# Design review: a nanobody against a DUF1643 domain protein

The target is a DUF1643 domain-containing protein from Bacillales, and the binder is a nanobody; residues in both are numbered sequentially along the chains shown.

Target sequence: MFDSSSELDCKYRYLLKCDWDISLPKVTFVMLNPSVADTNICDPTLSRCINYAKKWGYGGINAVNLFAYISTDPKQLKKKTDPVGKLNDKYIIEAVEDSKLVVFAWGTEYGKLNNRNRKVVALLKTYKPHCLKKTKDGDPSHPLYLSKDLTPISY

Starting nanobody sequence: QVQLVESGGGVVQAGGSLRLSCAASGSIEDLDVLAWYRQAPGNVRRLVAAIIVEYNKTNYEDSVRGRFTISRDNAENTVSLQMNSLKPEDTAIYYCNVIYVDEESGEISDSWGQGTQVTVSS

Structure prediction before any mutation:
Amino acid sequence: MFDSSSELDCKYRYLLKCDWDISLPKVTFVMLNPSVADTNICDPTLSRCINYAKKWGYGGINAVNLFAYISTDPKQLKKKTDPVGKLNDKYIIEAVEDSKLVVFAWGTEYGKLNNRNRKVVALLKTYKPHCLKKTKDGDPSHPLYLSKDLTPISY
Amino acid sequence: QVQLVESGGGVVQAGGSLRLSCAASGSIEDLDVLAWYRQAPGNVRRLVAAIIVEYNKTNYEDSVRGRFTISRDNAENTVSLQMNSLKPEDTAIYYCNVIYVDEESGEISDSWGQGTQVTVSS
Repeated sequence: MFDSSSELDCKYRYLLKCDWDISLPKVTFVMLNPSVADTNICDPTLSRCINYAKKWGYGGINAVNLFAYISTDPKQLKKKTDPVGKLNDKYIIEAVEDSKLVVFAWGTEYGKLNNRNRKVVALLKTYKPHCLKKTKDGDPSHPLYLSKDLTPISY
Repeated sequence: QVQLVESGGGVVQAGGSLRLSCAASGSIEDLDVLAWYRQAPGNVRRLVAAIIVEYNKTNYEDSVRGRFTISRDNAENTVSLQMNSLKPEDTAIYYCNVIYVDEESGEISDSWGQGTQVTVSS
């Protein structure tokens, strides 16, 4: 059993927190975009992130996204006028300040929309971001379908 | 590309104060992150303090929190580091750093100054 919470607007999810041991530090994962509005810990991506953080010895995660717009289909981000969301950078910064490790995991292709991936890399450089794996094009791999035994590498 | 020139380093007694300044060749108002790093002999360069410009959010290395203050002056395009209660452990070369995304190319620019020496004698 663990505590979870989320920061929501009707179209956007800016932050999801999952804590299971408050005596241990937290990991922030920066992913592409949320697929569900609520604290849904049955989501395969979030479950994989939680399992990585537990294996690395952390006590919680903060899940934030390049784009806060809620969609199960990332193609919809291209159609949205403001897929980032007005408060997203504020929540990203708060999340990384609340953690001891930052892991980029937004996958291929869609992070480049409006140079969003580069903006977030620039904003978070001083927090020494990590990733699970880099793709050929230098994108931080999405957590699903990767080995569950990975450890963070410098991004 | 933004060019950076640090100044204000020198030799100071433990417990003293020093103010570092970093002059930028262009506007700092539109940059993403302004930072100071330091490198002691035989060690890697480490973050001292940073400002996320858009949100005016500062953060500090634990060993300097409460003693050092990062600030900026948009009119003069300078980034400063006020260093109080200096300790011999603060002896290092201090570097100014800026980060931004170039609007035309979409590339990240990561510019560094040449560094300024701070020596704290006991």

All structures and effects described here are computed by a structure prediction model, not measured, and real binding may differ.

## CDR1 and CDR3 along the Arg118 to Leu123 helix

Round 1 combined V33T in CDR1 with G106A in CDR3. In the starting nanobody, Val33 rested against Leu123 on a target helix, while the backbone of Gly106 hydrogen-bonded to Arg118 on the same helix. The pair is computed to be neutral, so the starting design stayed the current lead. Thr33 exchanged the contact with Leu123 for a side-chain hydrogen bond to the backbone of Ala122, and Ala106 kept the backbone bond to Arg118. One polar contact probably made up for one lost greasy contact.

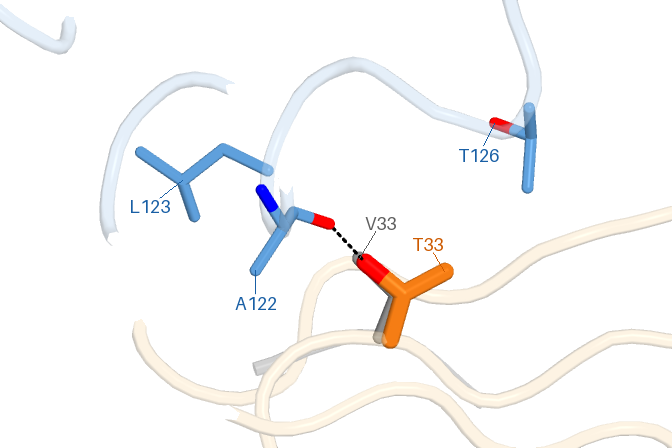
The V33T replacement beside target residues Ala122, Leu123 and Thr126, with the old side chain in gray, the new one in orange and the target in blue. These views use one predicted model apiece and draw its polar contacts as dashes; the description keeps to bonds found in a majority of the models.

Round 2 paired L31F in CDR1 with V101L in CDR3. Leu31 had no steady contact with the target, and Val101 sat against Arg118. Together the replacements are computed to be favorable, and both were carried into the current lead. Phe31 still made no steady contact. Leu101 now lay against Lys119, and nearby Ile108 reached Ala122. Asp62 of the binder gained a salt bridge with Lys100 of the target, while Glu54 lost its salt bridge with Lys119. The larger side chain at 101 may cover more of the helix, but the two replacements were not separated.

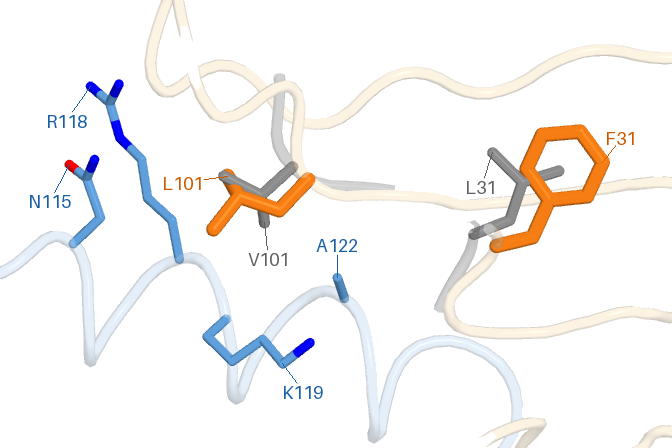
The V101L and L31F replacements, with target residues Asn115, Arg118, Lys119 and Ala122.

## CDR2 over Ile93 and Asp89

Round 3 brought I52D in CDR2 together with S105T and G106A in CDR3. Ile52 packed against Ile93 on a second target helix, Ser105 touched nothing steadily, and Gly106 held its backbone bond to Arg118. The combination is computed to be strongly unfavorable, and the lead did not change. The nanobody was no longer placed with confidence, so there are no new contacts to read. A charged Asp52 is a poor match for greasy Ile93, which is the likeliest cause, since G106A had been neutral alongside V33T.

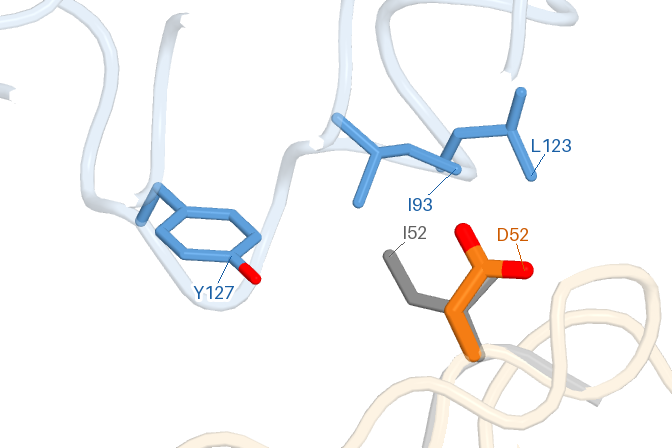
The I52D replacement laid onto the earlier design's pose, near target residues Ile93, Leu123 and Tyr127.

Round 4 joined Y55E in CDR2 to G106S and D110S in CDR3. Tyr55 hydrogen-bonded to Asp89 and lay over Asp89 and Ile93. Gly106 made its backbone bond to Arg118, and Asp110 formed a salt bridge with Lys125, in a target loop. This set, too, is computed to be strongly unfavorable, leaving the lead as it was. The model found no reliable binding position. Glu55 would bring a negative charge up to the negative Asp89, and Ser110 would lack the charge that paired with Lys125; either could contribute.

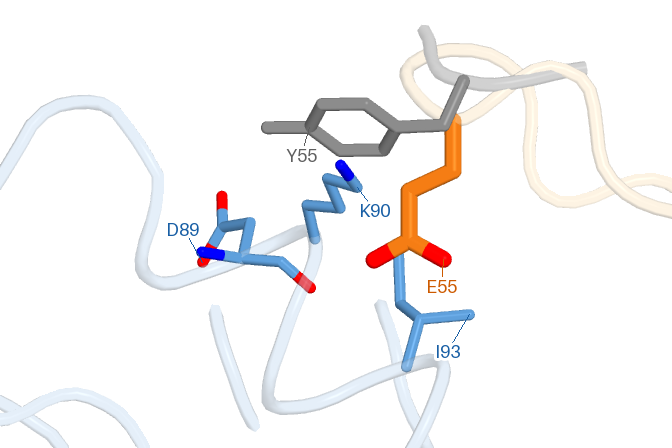
The Y55E replacement laid onto the earlier design's pose, near target residues Asp89, Lys90 and Ile93.

## The greasy contacts around Ala122 and Thr126

Round 5 changed only CDR3, with I99V, L101S and S105W. Ile99 packed against Ala122 and Lys125, Leu101 against Lys119, and Ser105 had no steady contact. The result is computed to be strongly unfavorable, and the lead was kept. Placement on the target became unreliable. Val99 and Ser101 are both smaller than the residues they replaced, so lost contact surface is a plausible reason, though the bulky Trp105 could also be to blame.

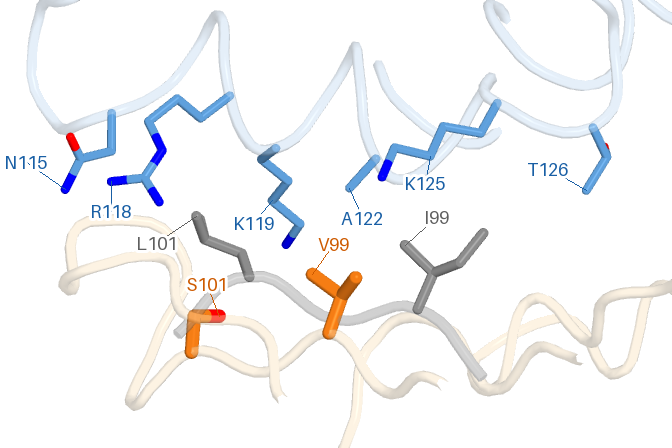
The I99V and L101S replacements, with target residues Asn115, Arg118, Lys119, Ala122, Lys125 and Thr126.

Round 6 put V33I in CDR1, A50Y in CDR2 and S105N in CDR3 into one design. Val33 rested on Leu123, Ala50 sat against Thr126 in a target loop, and Ser105 was free of steady contact. Computed to be strongly unfavorable, the trio was not adopted. Again the pose could not be trusted. Tyr50 is far larger than the alanine it replaced and may not fit beside Thr126, but no variant tested it alone.

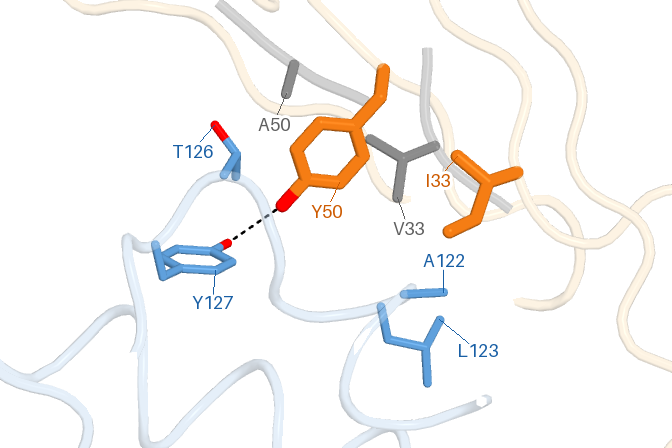
The A50Y and V33I replacements, with target residues Ala122, Leu123, Thr126 and Tyr127.

Round 7 returned to position 33 with V33Y, alongside I99V. The old residues were Val33, against Leu123, and Ile99, against Ala122 and Lys125. The pair is computed to be strongly unfavorable, and the lead carried on unchanged. No dependable contacts remained. The much bulkier Tyr33 may crowd this greasy patch. I99V has now appeared in two such combinations, which casts some doubt on it without proving its part.

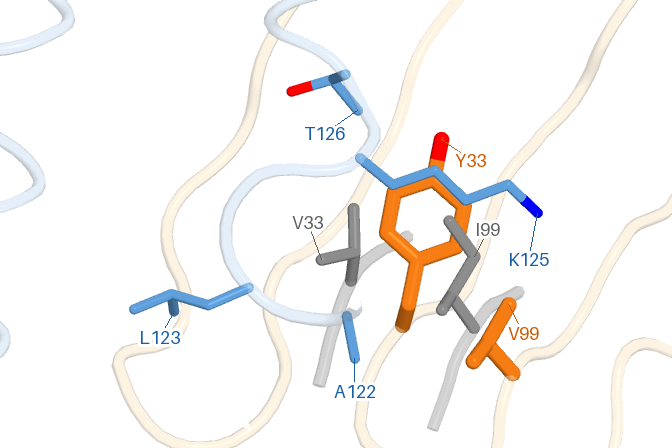
The V33Y and I99V replacements, with target residues Ala122, Leu123, Lys125 and Thr126.

## Position 57 and the middle of CDR3

Round 8 tried K57P in CDR2 with L101M and G106I in CDR3. Lys57 packed on Ile93, Leu101 on Lys119, and Gly106 offered its backbone to Arg118. The outcome is computed to be strongly unfavorable, so none of the three was kept. The complex had no confident arrangement. Pro57 has no positive charge to offer the acidic residues near Ile93, and Ile106 adds bulk where glycine had none; the contacts cannot say which mattered.

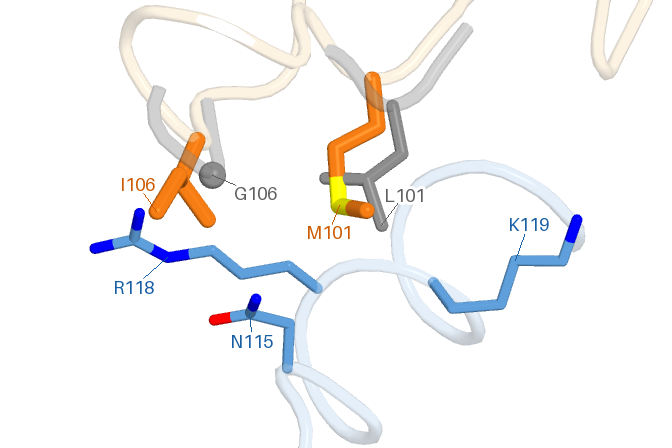
The L101M and G106I replacements, with target residues Asn115, Arg118 and Lys119.

Round 9 set A50M in CDR2 beside S105Q and D110L in CDR3. Ala50 touched Thr126, Ser105 touched nothing steadily, and Asp110 paired with Lys125. These replacements are computed to be strongly unfavorable as a group, and the lead stood. The predicted placement was lost. Leu110 cannot form a salt bridge with Lys125, and Met50 is another large residue in place of Ala50, so there are two reasonable suspects.

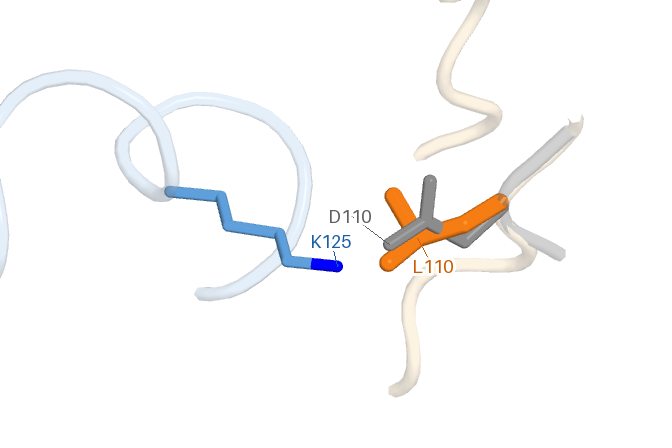
The D110L replacement laid onto the earlier design's pose, near target residue Lys125.

Round 10 took up K57R in CDR2, with E103D and S105T in CDR3. Lys57 lay against Ile93, while Glu103 and Ser105 had no steady contact. The set is computed to be favorable, and all three replacements entered the current lead. Arg57 stayed on Ile93 and formed salt bridges with both Glu94 and Glu97 on the target helix. Asp103 and Thr105 still made no steady contact. Arginine's positive charge suits this acidic stretch, which is the most visible reason for the gain.

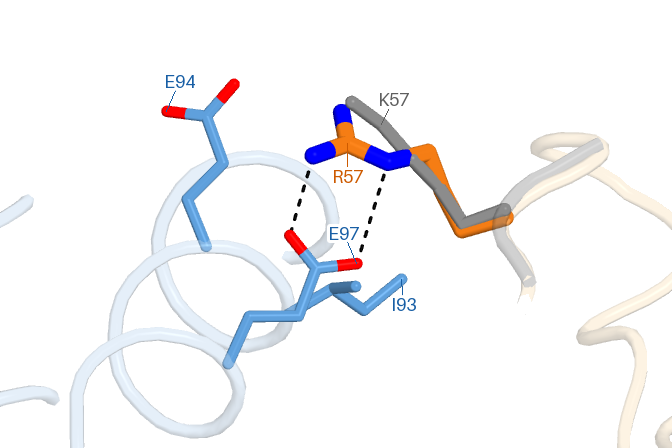
The K57R replacement, with target residues Ile93, Glu94 and Glu97.

Round 11 replaced three residues of the new lead: F31L in CDR1, R57K in CDR2 and L101V in CDR3. Phe31 had no steady contact, Arg57 held Ile93, Glu94 and Glu97, and Leu101 lay on Arg118 and Lys119. Putting these earlier residues back is computed to be strongly unfavorable, so the lead kept Phe31, Arg57 and Leu101. Lys57 retained Ile93 and Glu97 but not the salt bridge with Glu94, and Val101 touched only Lys119. Elsewhere, Ile52 reached Tyr127 and Asp103 paired with Lys119, but Tyr55 lost its hydrogen bond to Asp89 and Ile99 left Ala122 and Lys125. The losses are spread out, so no single replacement explains them.

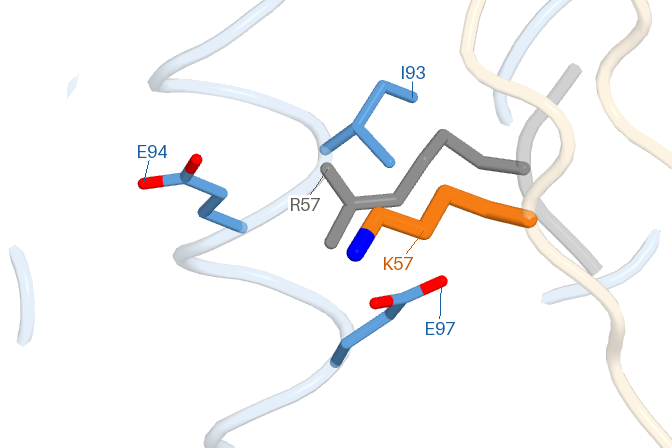
The R57K replacement, with target residues Ile93, Glu94 and Glu97.

Round 12 combined R57H in CDR2 with D110W in CDR3. Arg57 made its two salt bridges and lay on Ile93; Asp110 bridged to Lys125. The pair is computed to be unfavorable, by less than in the previous round, and was not taken up. His57 packed on Ile93 and Glu97 and hydrogen-bonded to Glu97, but did not reach Glu94. Trp110 covered Lys125 without a salt bridge. Weaker charge pairing at both sites probably accounts for the drop.

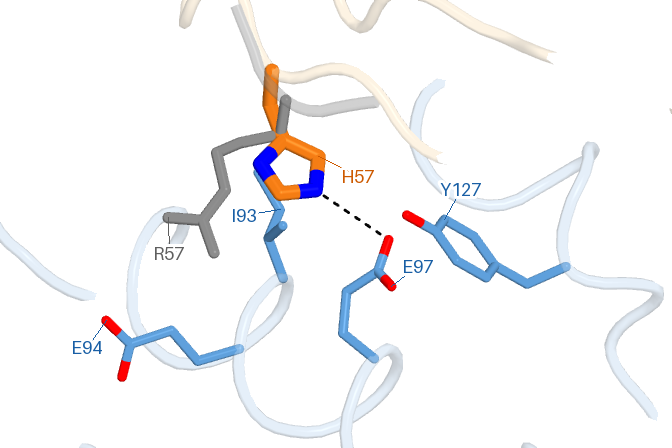
The R57H replacement, with target residues Ile93, Glu94, Glu97 and Tyr127.

## Acidic residues facing Lys119 and Lys125

Round 13 brought in F31V and D32E in CDR1 and D110E in CDR3. Phe31 had no steady contact, Asp32 paired with Lys119 and packed on Ala122, and Asp110 bridged to Lys125. The trio is computed to be neutral, and the lead was retained. Glu32 kept the salt bridge and Ala122 while also packing on Lys119. Glu110 packed on Lys125 but lost the salt bridge. The backbone of Asp103 gained a hydrogen bond to Asn115, and Glu107 lost its salt bridge with Arg118. These gains and losses may simply offset one another.

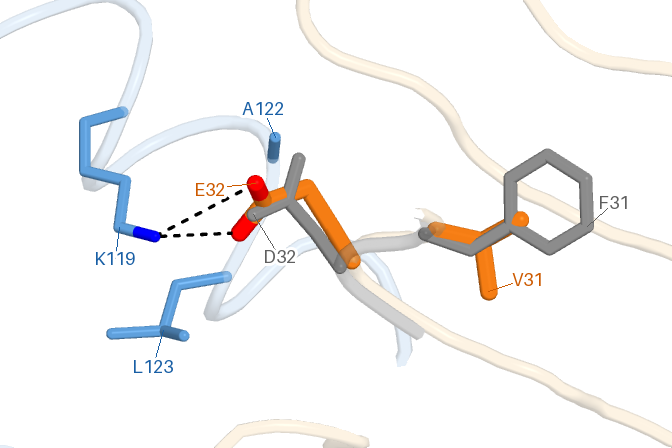
The D32E and F31V replacements, with target residues Lys119, Ala122 and Leu123.

Round 14 joined N59Y in CDR2 to E107F and D110E in CDR3. Asn59 packed on Tyr127 in a target loop, Glu107 paired with Arg118, and Asp110 with Lys125. The combination is computed to be strongly unfavorable and was left out of the lead. The nanobody again lacked a credible position. D110E had just been part of a neutral set, so suspicion falls more on the bulkier Tyr59 and on Phe107, which has no charge to offer Arg118.

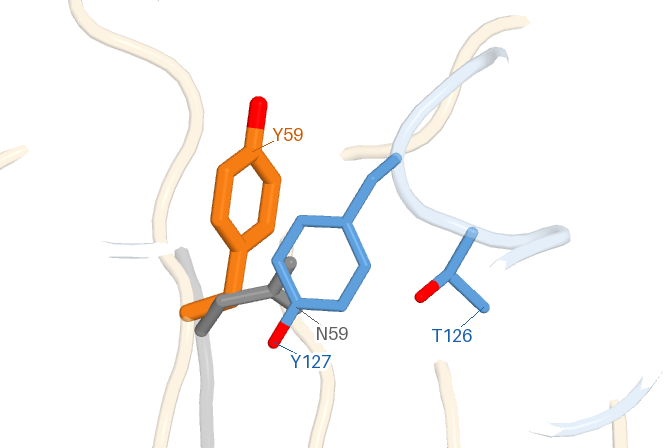
The N59Y replacement, with target residues Thr126 and Tyr127.

Round 15 paired D32E again with new partners, L34A in CDR1 and Y100E in CDR3. Asp32 held Lys119 and Ala122, whereas Leu34 and Tyr100 had no steady contact. This set is computed to be favorable, and all three replacements were carried forward. Glu32 kept its salt bridge with Lys119 and packed on both Lys119 and Ala122. Ile52 reached Leu123, and the backbones of Asp103 and Glu104 hydrogen-bonded to Asn115, although Glu107 lost its salt bridge with Arg118. Ala34 and Glu100 still made no steady contact. Added acidity facing a basic part of the target may help, but the individual shares are unknown.

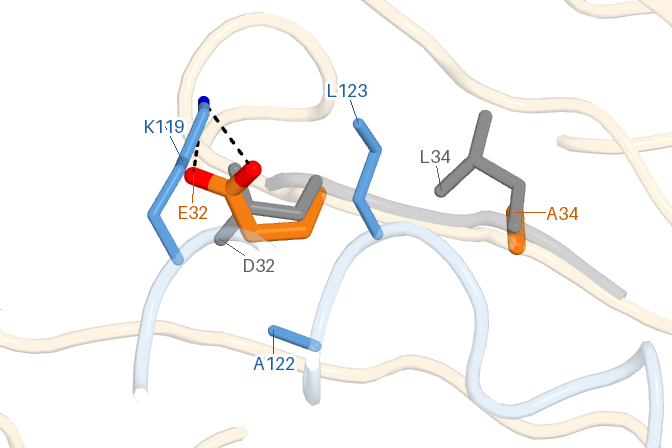
The D32E and L34A replacements, with target residues Lys119, Ala122 and Leu123.

Round 16 tested E54I and T58N in CDR2 with I108E in CDR3. Glu54 bridged to Lys119, Thr58 had only marginal contact with Glu97 and Tyr127, and Ile108 packed on Arg118, Val121 and Ala122. The group is computed to be strongly unfavorable, and the lead was not altered. Ile54 made no steady contact, and Asn58 only grazed Tyr127. Glu108 found a salt bridge with Lys125 but gave up the greasy packing. Ile99 also left Ala122, and Asp103 lost its backbone bond to Asn115. One new charge pair probably did not repay those losses.

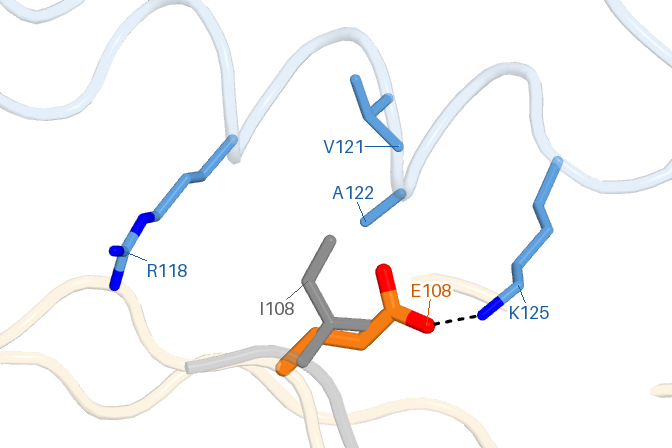
The I108E replacement, with target residues Arg118, Val121, Ala122 and Lys125.

The lead from round 15 is therefore the best design overall, and it is computed to be far more favorable than the starting nanobody.

Best nanobody sequence: QVQLVESGGGVVQAGGSLRLSCAASGSIEDFEVAAWYRQAPGNVRRLVAAIIVEYNRTNYEDSVRGRFTISRDNAENTVSLQMNSLKPEDTAIYYCNVIELDDETGEISDSWGQGTQVTVSS

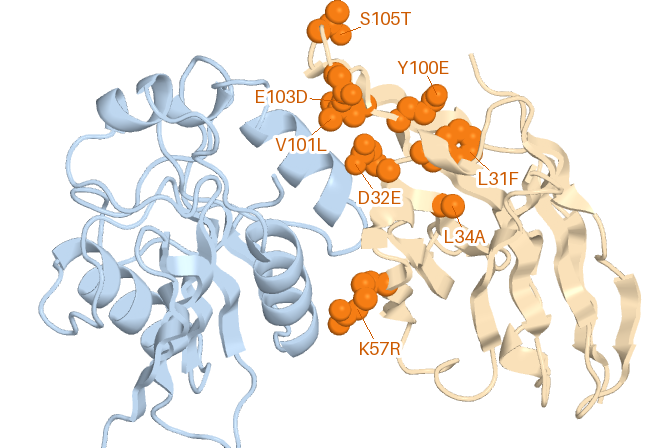
The whole final complex, with the target in pale blue, the binder in pale orange and the side chains that differ from the start as orange spheres.

## What this target wants from a binder

The predictions favor a greasy core ringed by matched charges. Binder positions 52, 99 and 108 carry that core against Ile93, Ala122, Leu123 and Val121, and isoleucine served at all three. An acid at 52 or 108 appeared only in strongly unfavorable sets, as did valine at 99.

Position 57 wants a positive charge for Glu94 and Glu97. Arginine reached both, while lysine, histidine and proline all came in less favorable combinations. Position 32 wants an acid for Lys119; aspartate and glutamate both made that salt bridge. Glu54 adds another, and its one replacement, isoleucine, lost it in an unfavorable set. Tyr55 is best kept for its contacts with Asp89, Lys90 and Ile93, and a negative charge there is a risk.

Beside Thr126, position 50 seems to want a small residue: both tyrosine and methionine came in failed combinations. Position 33 accepted threonine in a neutral set, but isoleucine and tyrosine only appeared in poor ones. Asn59 is also safer left alone than made into tyrosine. At 101, leucine is the favored choice over valine, serine and methionine, though it was never tested alone.

Gly106 bonds to Arg118 through its backbone. Alanine preserved that bond in a neutral set, while serine and isoleucine remain doubtful. At 110 an acid looks safest, since glutamate was tolerated once and serine, leucine and tryptophan all came in unfavorable sets; even so, Asp110 is not among the confident contacts of the final design.

Most of these replacements were made in groups, so the advice on single positions is provisional. Testing them one at a time would be the clearest way to firm it up.